The binder covered a mostly helical surface of a bacterial PIN domain nuclease, where a patch of leucine, proline, alanine and tryptophan lay among glutamate, lysine and arginine side chains. Every structure and every effect on binding described here was computed, not measured.

Target sequence: MKFLLDTHIWLWSLLEPAKLEQKVIEVLENPQHELFISPISIWETLILAQKQRIILNPSAQEWIQEALKRSPVQEIPLSNAIAIKSRLIVLPHQDPADRFIAATAWEHDMTLITVDEHLIKSTQIRIL

Starting minibinder, 73 residues: SYLEAFRMLTPTQRFYLDQQLAKGTEEGFRNAADELQAHFARKGRPLSREQAEELARKFAPLFARLRAAEAAQ

From the binder's second helix, Phe15 lay against target Leu14, Trp63, Glu66, Ala67 and Arg70, Tyr16 covered target Leu15 and Pro17, and Asp18 paired with target Arg70. Binder Thr10, Gln13 and Arg42 gathered around target Glu29. Each variant carried replacements in the binder and was compared with the parent sequence, the best design up to that point.

## Variant 1

Thr12 to Ser and Gln20 to Ala, both in the second helix, reduced predicted binding. Thr12 had rested on target Ser13, whereas serine, a methyl group smaller, only grazed that area. Ala20 gave up a faint contact with target Leu15. Binder Tyr16 gained packing against target Leu14, apparently too little to compensate.

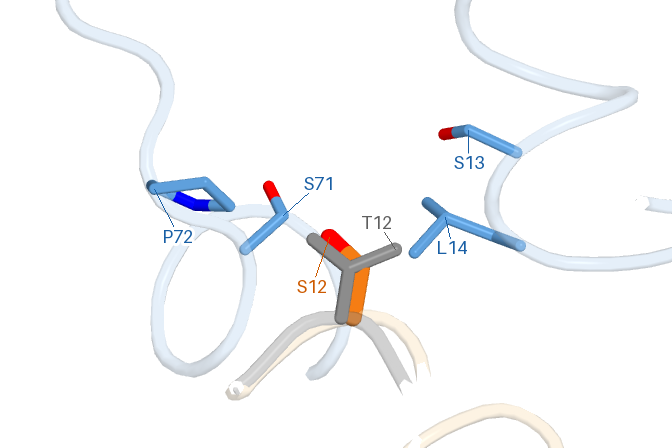
Thr12 to Ser, with the old side chain in gray, the new one in orange, and target Ser13, Leu14, Ser71 and Pro72 in blue. Here and below, any dashes link polar atoms that lie close in one sampled model; the discussion ignores those that don't recur across predictions.

## Variant 2

With Thr12 to Ser and Arg67 to Glu, the modelled interface deteriorated. Ser12 again touched the target only lightly. In the fourth helix, Arg67 had lacked a steady partner, and reversing its charge created a salt bridge to target Arg70. That new ion pair was not enough to displace the parent sequence.

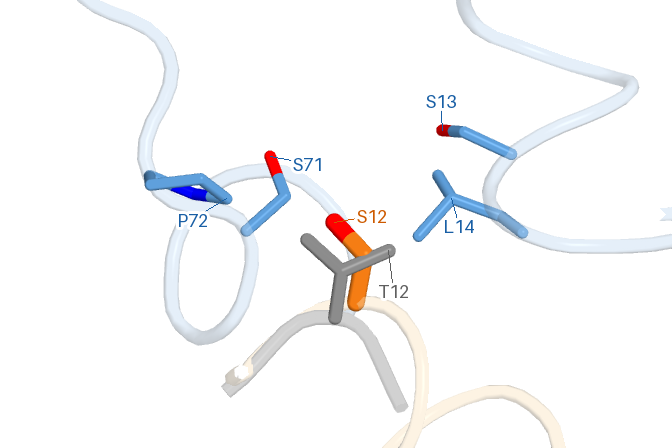
Thr12 to Ser beside target Ser13, Leu14, Ser71 and Pro72.

## Variant 3

Thr12 to Ser combined with Gly24 to Glu was predicted to bind worse. Position 24, in a loop, had no lasting target contact before or after, while packing at position 12 loosened again. Losing glycine's backbone freedom may also have carried a cost.

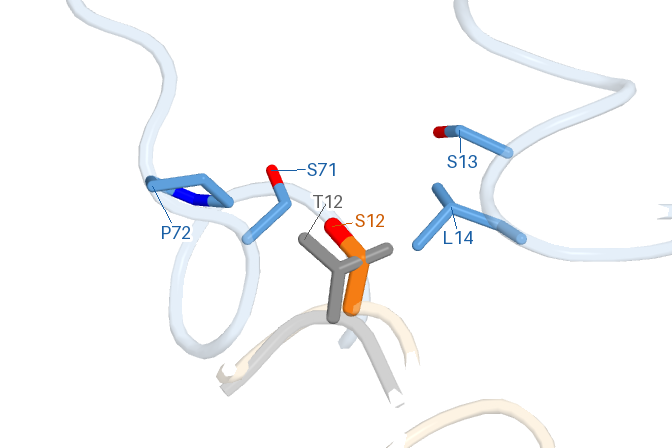
Thr12 to Ser, shown with target Ser13, Leu14, Ser71 and Pro72.

## Variant 4

Tyr16 to Ala and Arg42 to His greatly reduced predicted binding, and the binder could not be placed with confidence. Alanine lacked the ring that had covered target Leu15 and Pro17. In the third helix, Arg42 had lain against target Ile25 and formed a salt bridge with Glu29, roles that a shorter, mostly neutral histidine was unlikely to fill.

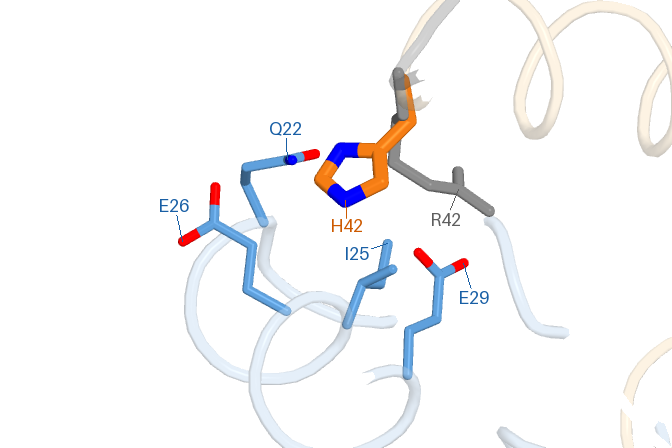
Arg42 to His, overlaid on the parent's pose, with target Gln22, Ile25, Glu26 and Glu29.

## Variant 5

Asp18 to Ala with Arg42 to Trp was predicted to diminish binding sharply, leaving no reliable arrangement of the complex. The original residues had formed salt bridges with target Arg70 and Glu29, respectively. Removing both charges plausibly loosened two separate parts of the interface at once.

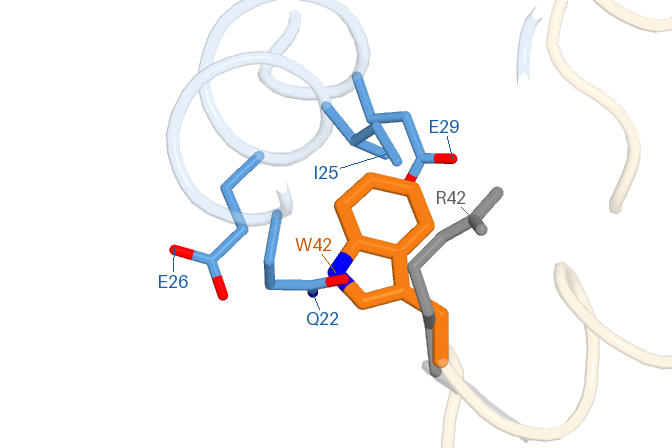
Arg42 to Trp, superimposed on the parent's pose, near target Gln22, Ile25, Glu26 and Glu29.

## Variant 6

The pairing of Thr12 to Gln and Phe15 to Asn was far inferior by the score, and its position on the target was uncertain. A small polar amide was probably a poor substitute for the ring lodged against target Leu14, Trp63 and Ala67. The longer glutamine may also have fitted badly where threonine had met target Ser13.

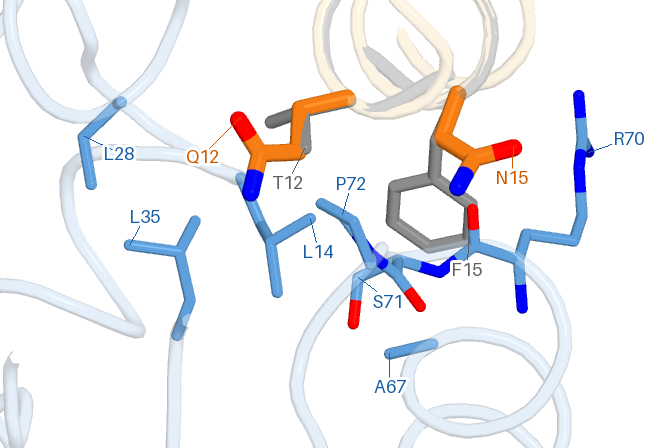
Phe15 to Asn and Thr12 to Gln, laid onto the parent's pose, with target residues including Leu14, Ala67, Arg70 and Ser71.

## Variant 7

After Thr12 to Ser and Arg14 to Leu, predicted binding fell steeply, and no trustworthy complex emerged. Binder Arg14, in the second helix, had only brushed target Arg70, and earlier variants with Ser12 had suffered less. The contacts did not explain a loss this large.

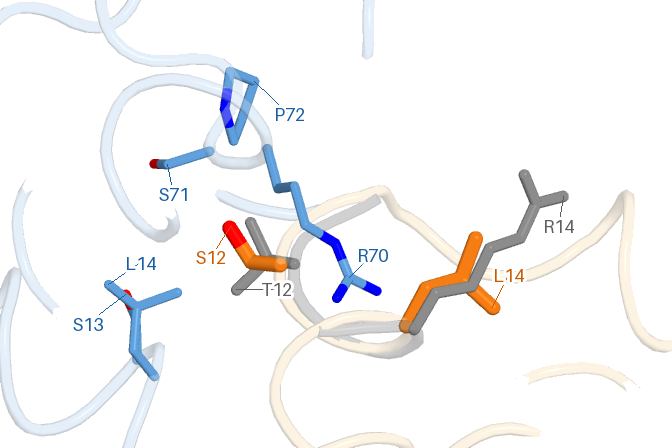
Thr12 to Ser and Arg14 to Leu with target Ser13, Leu14, Arg70, Ser71 and Pro72.

## Variant 8

Phe15 to Asp together with Gln20 to Tyr was predicted to bind much worse, with no well-defined docking. In the old arrangement, aspartate would have put a negative charge against nonpolar side chains and near target Glu66, a likely penalty. Gln20 had only skimmed target Leu15, and the effect of enlarging it could not be separated.

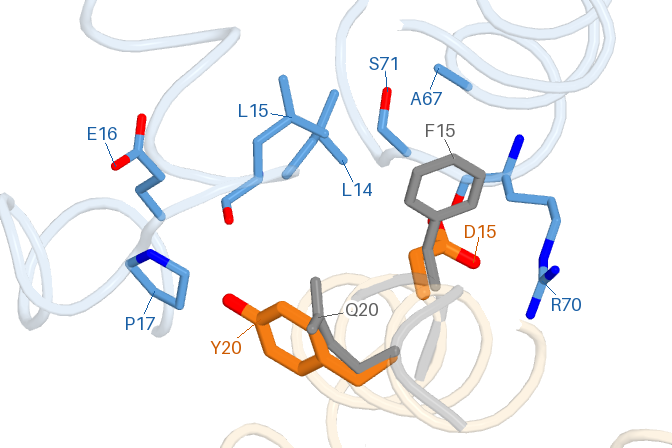
Phe15 to Asp and Gln20 to Tyr, overlaid on the parent's pose, with target residues including Leu14, Leu15, Pro17 and Arg70.

## Variant 9

Phe15 to Trp and Arg42 to Trp made the modelled interface deteriorate severely, until the binder's placement was unreliable. Position 15 stayed aromatic, although the larger indole may have been hard to accommodate. Because the arginine that paired with target Glu29 was also removed, the result did not show whether Trp15 alone was tolerable.

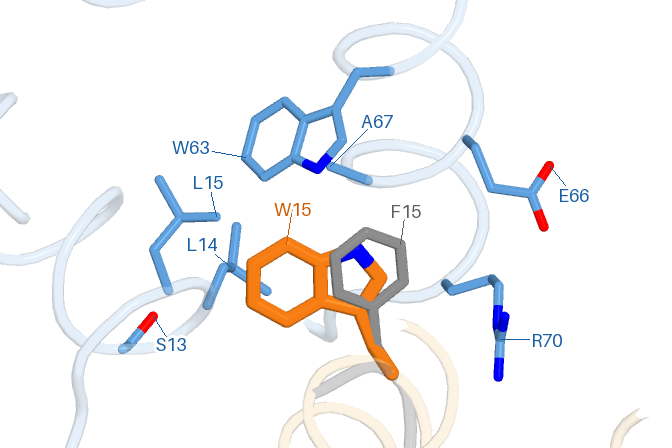
Phe15 to Trp, laid onto the parent's pose, among target residues including Leu14, Trp63, Glu66, Ala67 and Arg70.

## Variant 10

Arg14 to Glu with Tyr16 to Phe reduced predicted binding. Phe16 kept the packing against target Leu15 and Pro17, and Glu14 stayed at the fringe of target Arg70 without forming a salt bridge. The missing hydroxyl or the reversed charge may have mattered, but the contacts offered no explanation.

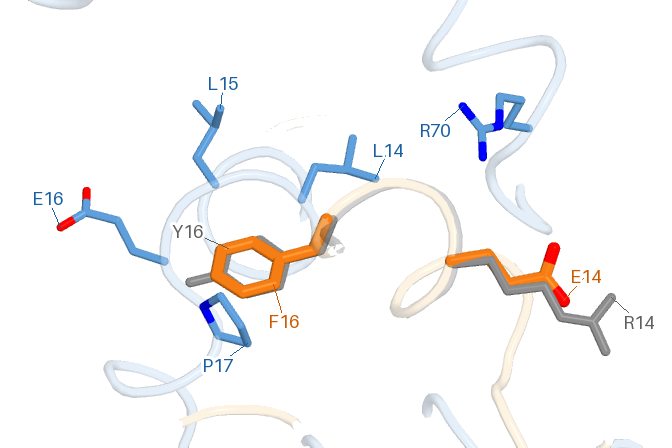
Tyr16 to Phe and Arg14 to Glu beside target Leu14, Leu15, Glu16, Pro17 and Arg70.

## Variant 11

Thr12 to Ser plus Leu66 to Glu was inferior by the score. Ser12 made only glancing contacts, while binder Tyr16 extended onto target Leu14. Position 66, in the fourth helix, had no steady target partner in either form, so any cost of its new charge may have arisen within the binder's own fold.

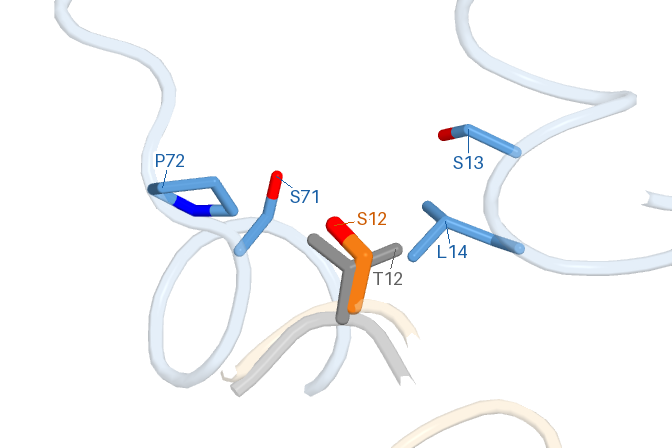
Thr12 to Ser near target Ser13, Leu14, Ser71 and Pro72.

## Variant 12

Arg42 to Met and Glu70 to Gln were predicted to diminish binding greatly, and no dependable complex was obtained. The neutral replacements could not keep the salt bridges to target Glu29 and Lys69, respectively. Any relief of repulsion between the binder's fourth-helix Glu70 and target Glu66 was apparently outweighed. The starting design remained the parent sequence.

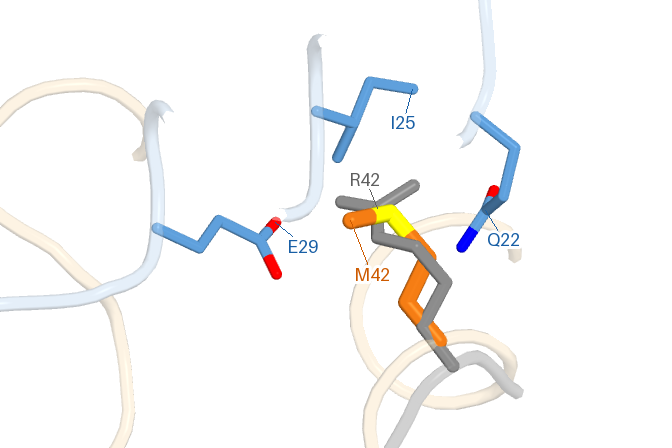
Arg42 to Met, superimposed on the parent's pose, with target Gln22, Ile25 and Glu29.

## Variant 13

Thr12 to Ser and His39 to Phe greatly improved predicted binding. In the third helix, His39 had scarcely reached target Glu29, whereas phenylalanine settled against it. Ser12 made a backbone hydrogen bond with target Ser71, and binder Tyr16 added packing against target Leu14.

Since Ser12 had accompanied losses in other pairings, Phe39 was the likelier source of the gain, perhaps by covering the glutamate's nonpolar stem. Neither replacement was tested alone, however. Both passed into the new parent sequence.

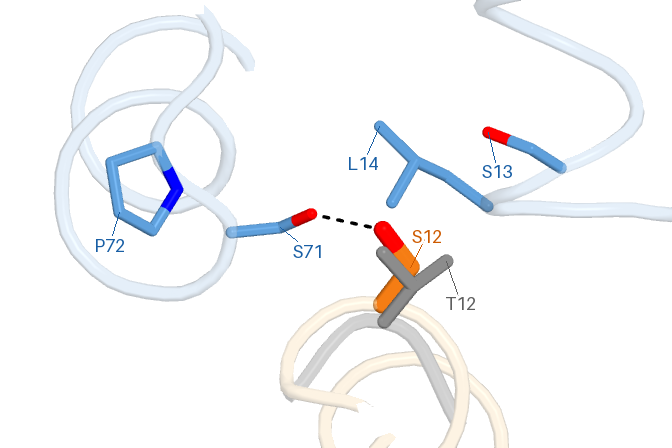
Thr12 to Ser alongside target Ser13, Leu14, Ser71 and Pro72.

## Variant 14

With Ala33 to Val and Arg67 to Glu, the modelled interface deteriorated markedly. Neither position held a steady target contact before or after, yet binder Ser12 lost its hydrogen bond to target Ser71, and binder Glu70 its salt bridge to target Lys69. Valine, branched and less suited to helices than alanine, may have disturbed the third helix and acted from a distance.

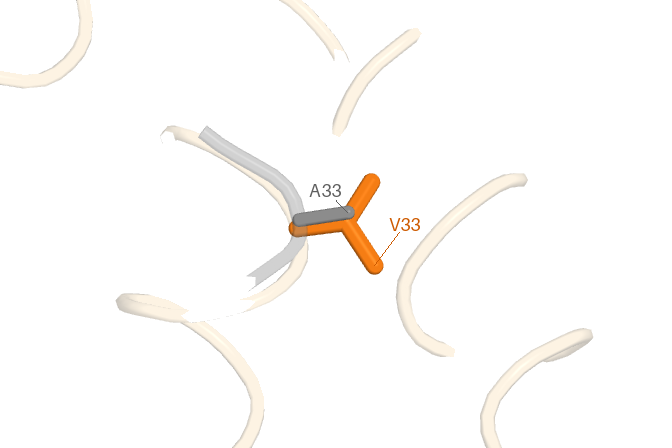
Ala33 to Val, with no target residue near enough to be drawn.

## Variant 15

The variant bearing Thr10 to Lys and Phe39 to Gly was predicted to bind far worse and could not be positioned reliably. Both Thr10, in a loop, and Phe39 had leaned on target Glu29. Glycine removed the ring and probably weakened the helix, and any attraction between lysine and that glutamate failed to compensate.

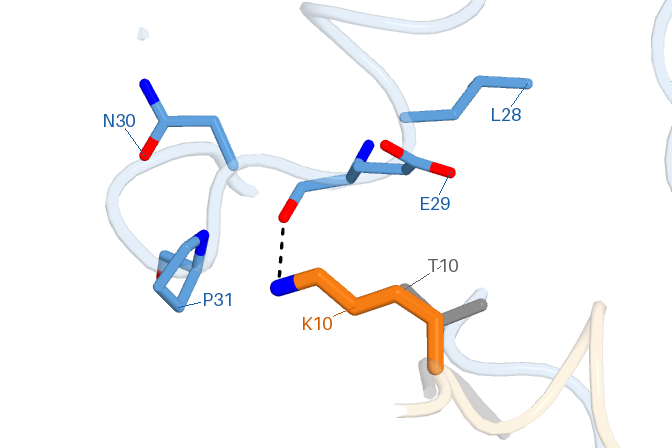
Thr10 to Lys with target Leu28, Glu29, Asn30 and Pro31.

## Variant 16

Thr25 to Asp and Glu35 to Phe were predicted to boost binding. Loop position 25 remained without a steady target contact. In the third helix, Phe35 lay against target Pro17 as the glutamate had. Aromatic faces pair well with proline rings, which suggested a better chemical match, although Asp25 may have contributed.

The gain came even though Ser12 lost its hydrogen bond to target Ser71 and Phe39 eased away from target Glu29. This variant became the parent sequence.

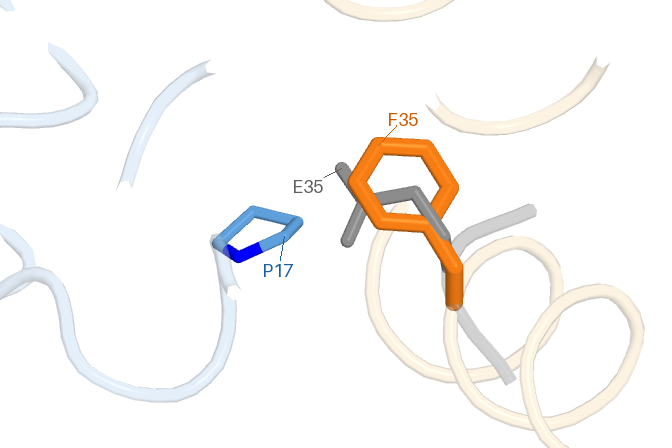
Glu35 to Phe beside target Pro17.

## Variant 17

Pro11 to Ala with Gln20 to Lys reduced predicted binding. At the start of the second helix, Pro11 had grazed target Arg70 and Pro72, and alanine grazed Arg70 and Ser71 instead. Position 20 kept its faint contact with target Leu15. These small shifts explained little, though proline's rigidity may have helped to set the helix in place.

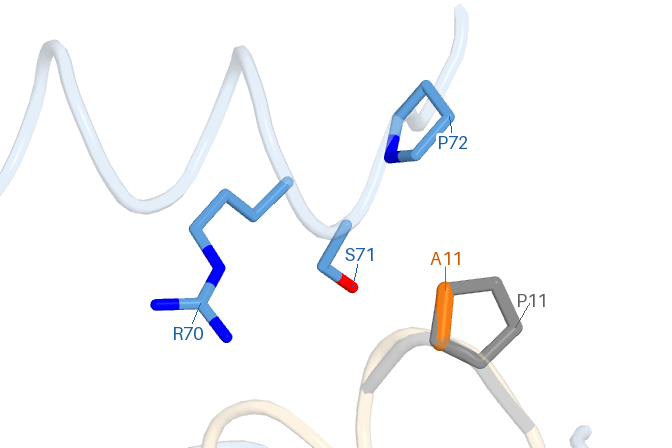
Pro11 to Ala near target Arg70, Ser71 and Pro72.

## Variant 18

Phe35 to Leu and Phe39 to Arg gave a design far inferior by the score. Leu35 still met target Pro17, and Arg39 turned a light touch on target Glu29 into packing and a salt bridge. Binder Arg42 also pressed against that glutamate, and binder Pro11 and Ser12 gained packing and a backbone hydrogen bond, respectively, with target Ser71.

Binder Lys43, however, lost the salt bridge it had made to target Glu29. The new arginine may merely have displaced it while crowding positive charges together, and leucine lacked a flat face for the proline. The added contacts were a poor guide to the outcome.

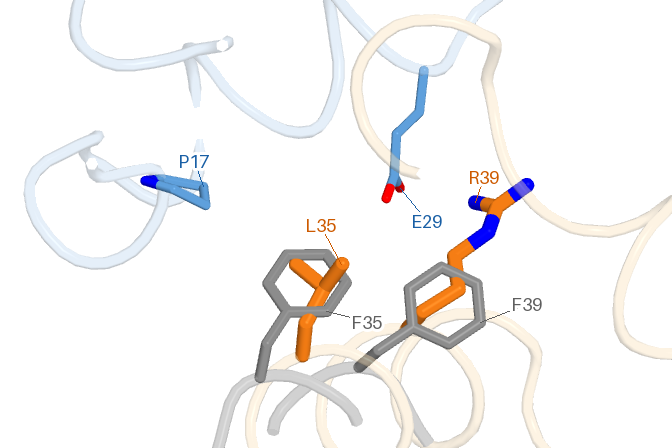
Phe35 to Leu and Phe39 to Arg with target Pro17 and Glu29.

## Variant 19

Following Phe15 to Leu and Phe35 to His, predicted binding was greatly reduced, and the binder had no secure placement. Leucine was nonpolar but may have been too small to span the site between target Leu14, Trp63 and Arg70. Histidine offered target Pro17 a smaller, more polar ring. Either could have been responsible, and neither was kept.

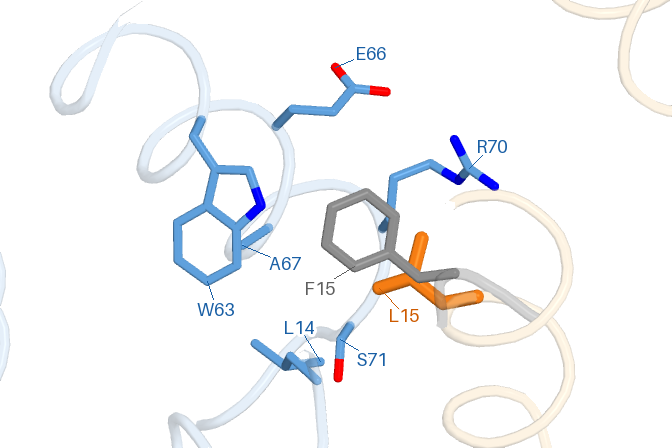
Phe15 to Leu, overlaid on the parent's pose, with target Leu14, Trp63, Glu66, Ala67, Arg70 and Ser71.

## The resulting design

The best design was variant 16, which carried Thr12 to Ser, Thr25 to Asp, Glu35 to Phe and His39 to Phe. It was predicted to bind far better than the starting design, and its interface was modelled with confidence.

Final sequence: SYLEAFRMLTPSQRFYLDQQLAKGDEEGFRNAADFLQAFFARKGRPLSREQAEELARKFAPLFARLRAAEAAQ

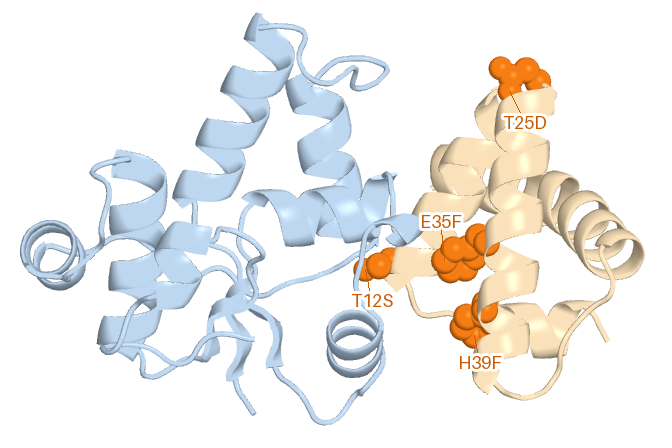
The whole final complex, with the target in pale blue, the binder in pale orange and the side chains that differ from the start as orange spheres.

The predictions favored aromatic rings over the target's nonpolar patch: binder Phe15 in the site formed by target Leu14, Trp63, Glu66, Ala67 and Arg70, Tyr16 across target Leu14, Leu15 and Pro17, and Phe35 on target Pro17. They also favored Phe39 together with Ser12, although neither ended in close contact with the target.

Around these rings, the predictions favored complementary polar groups. Target Glu29 received salt bridges from binder Arg42 and Lys43, a hydrogen bond from Gln13 and packing from Thr10. Binder Asp18 and Glu70 paired with target Arg70 and Lys69, respectively, while binder Gln19 formed hydrogen bonds with target Trp63 and the backbone of target Leu14.

Because replacements always came in pairs, preferences at single positions remained inferences. Within that limit, the predictions argued against exchanging Phe15 or Tyr16, putting leucine or histidine at position 35, putting glycine or arginine at position 39, and removing established charge pairs, especially that of Arg42. Variants that brought in a new charged partner for an already paired target residue also scored worse. The favored binder kept its existing salt bridges and presented phenylalanine from the third helix.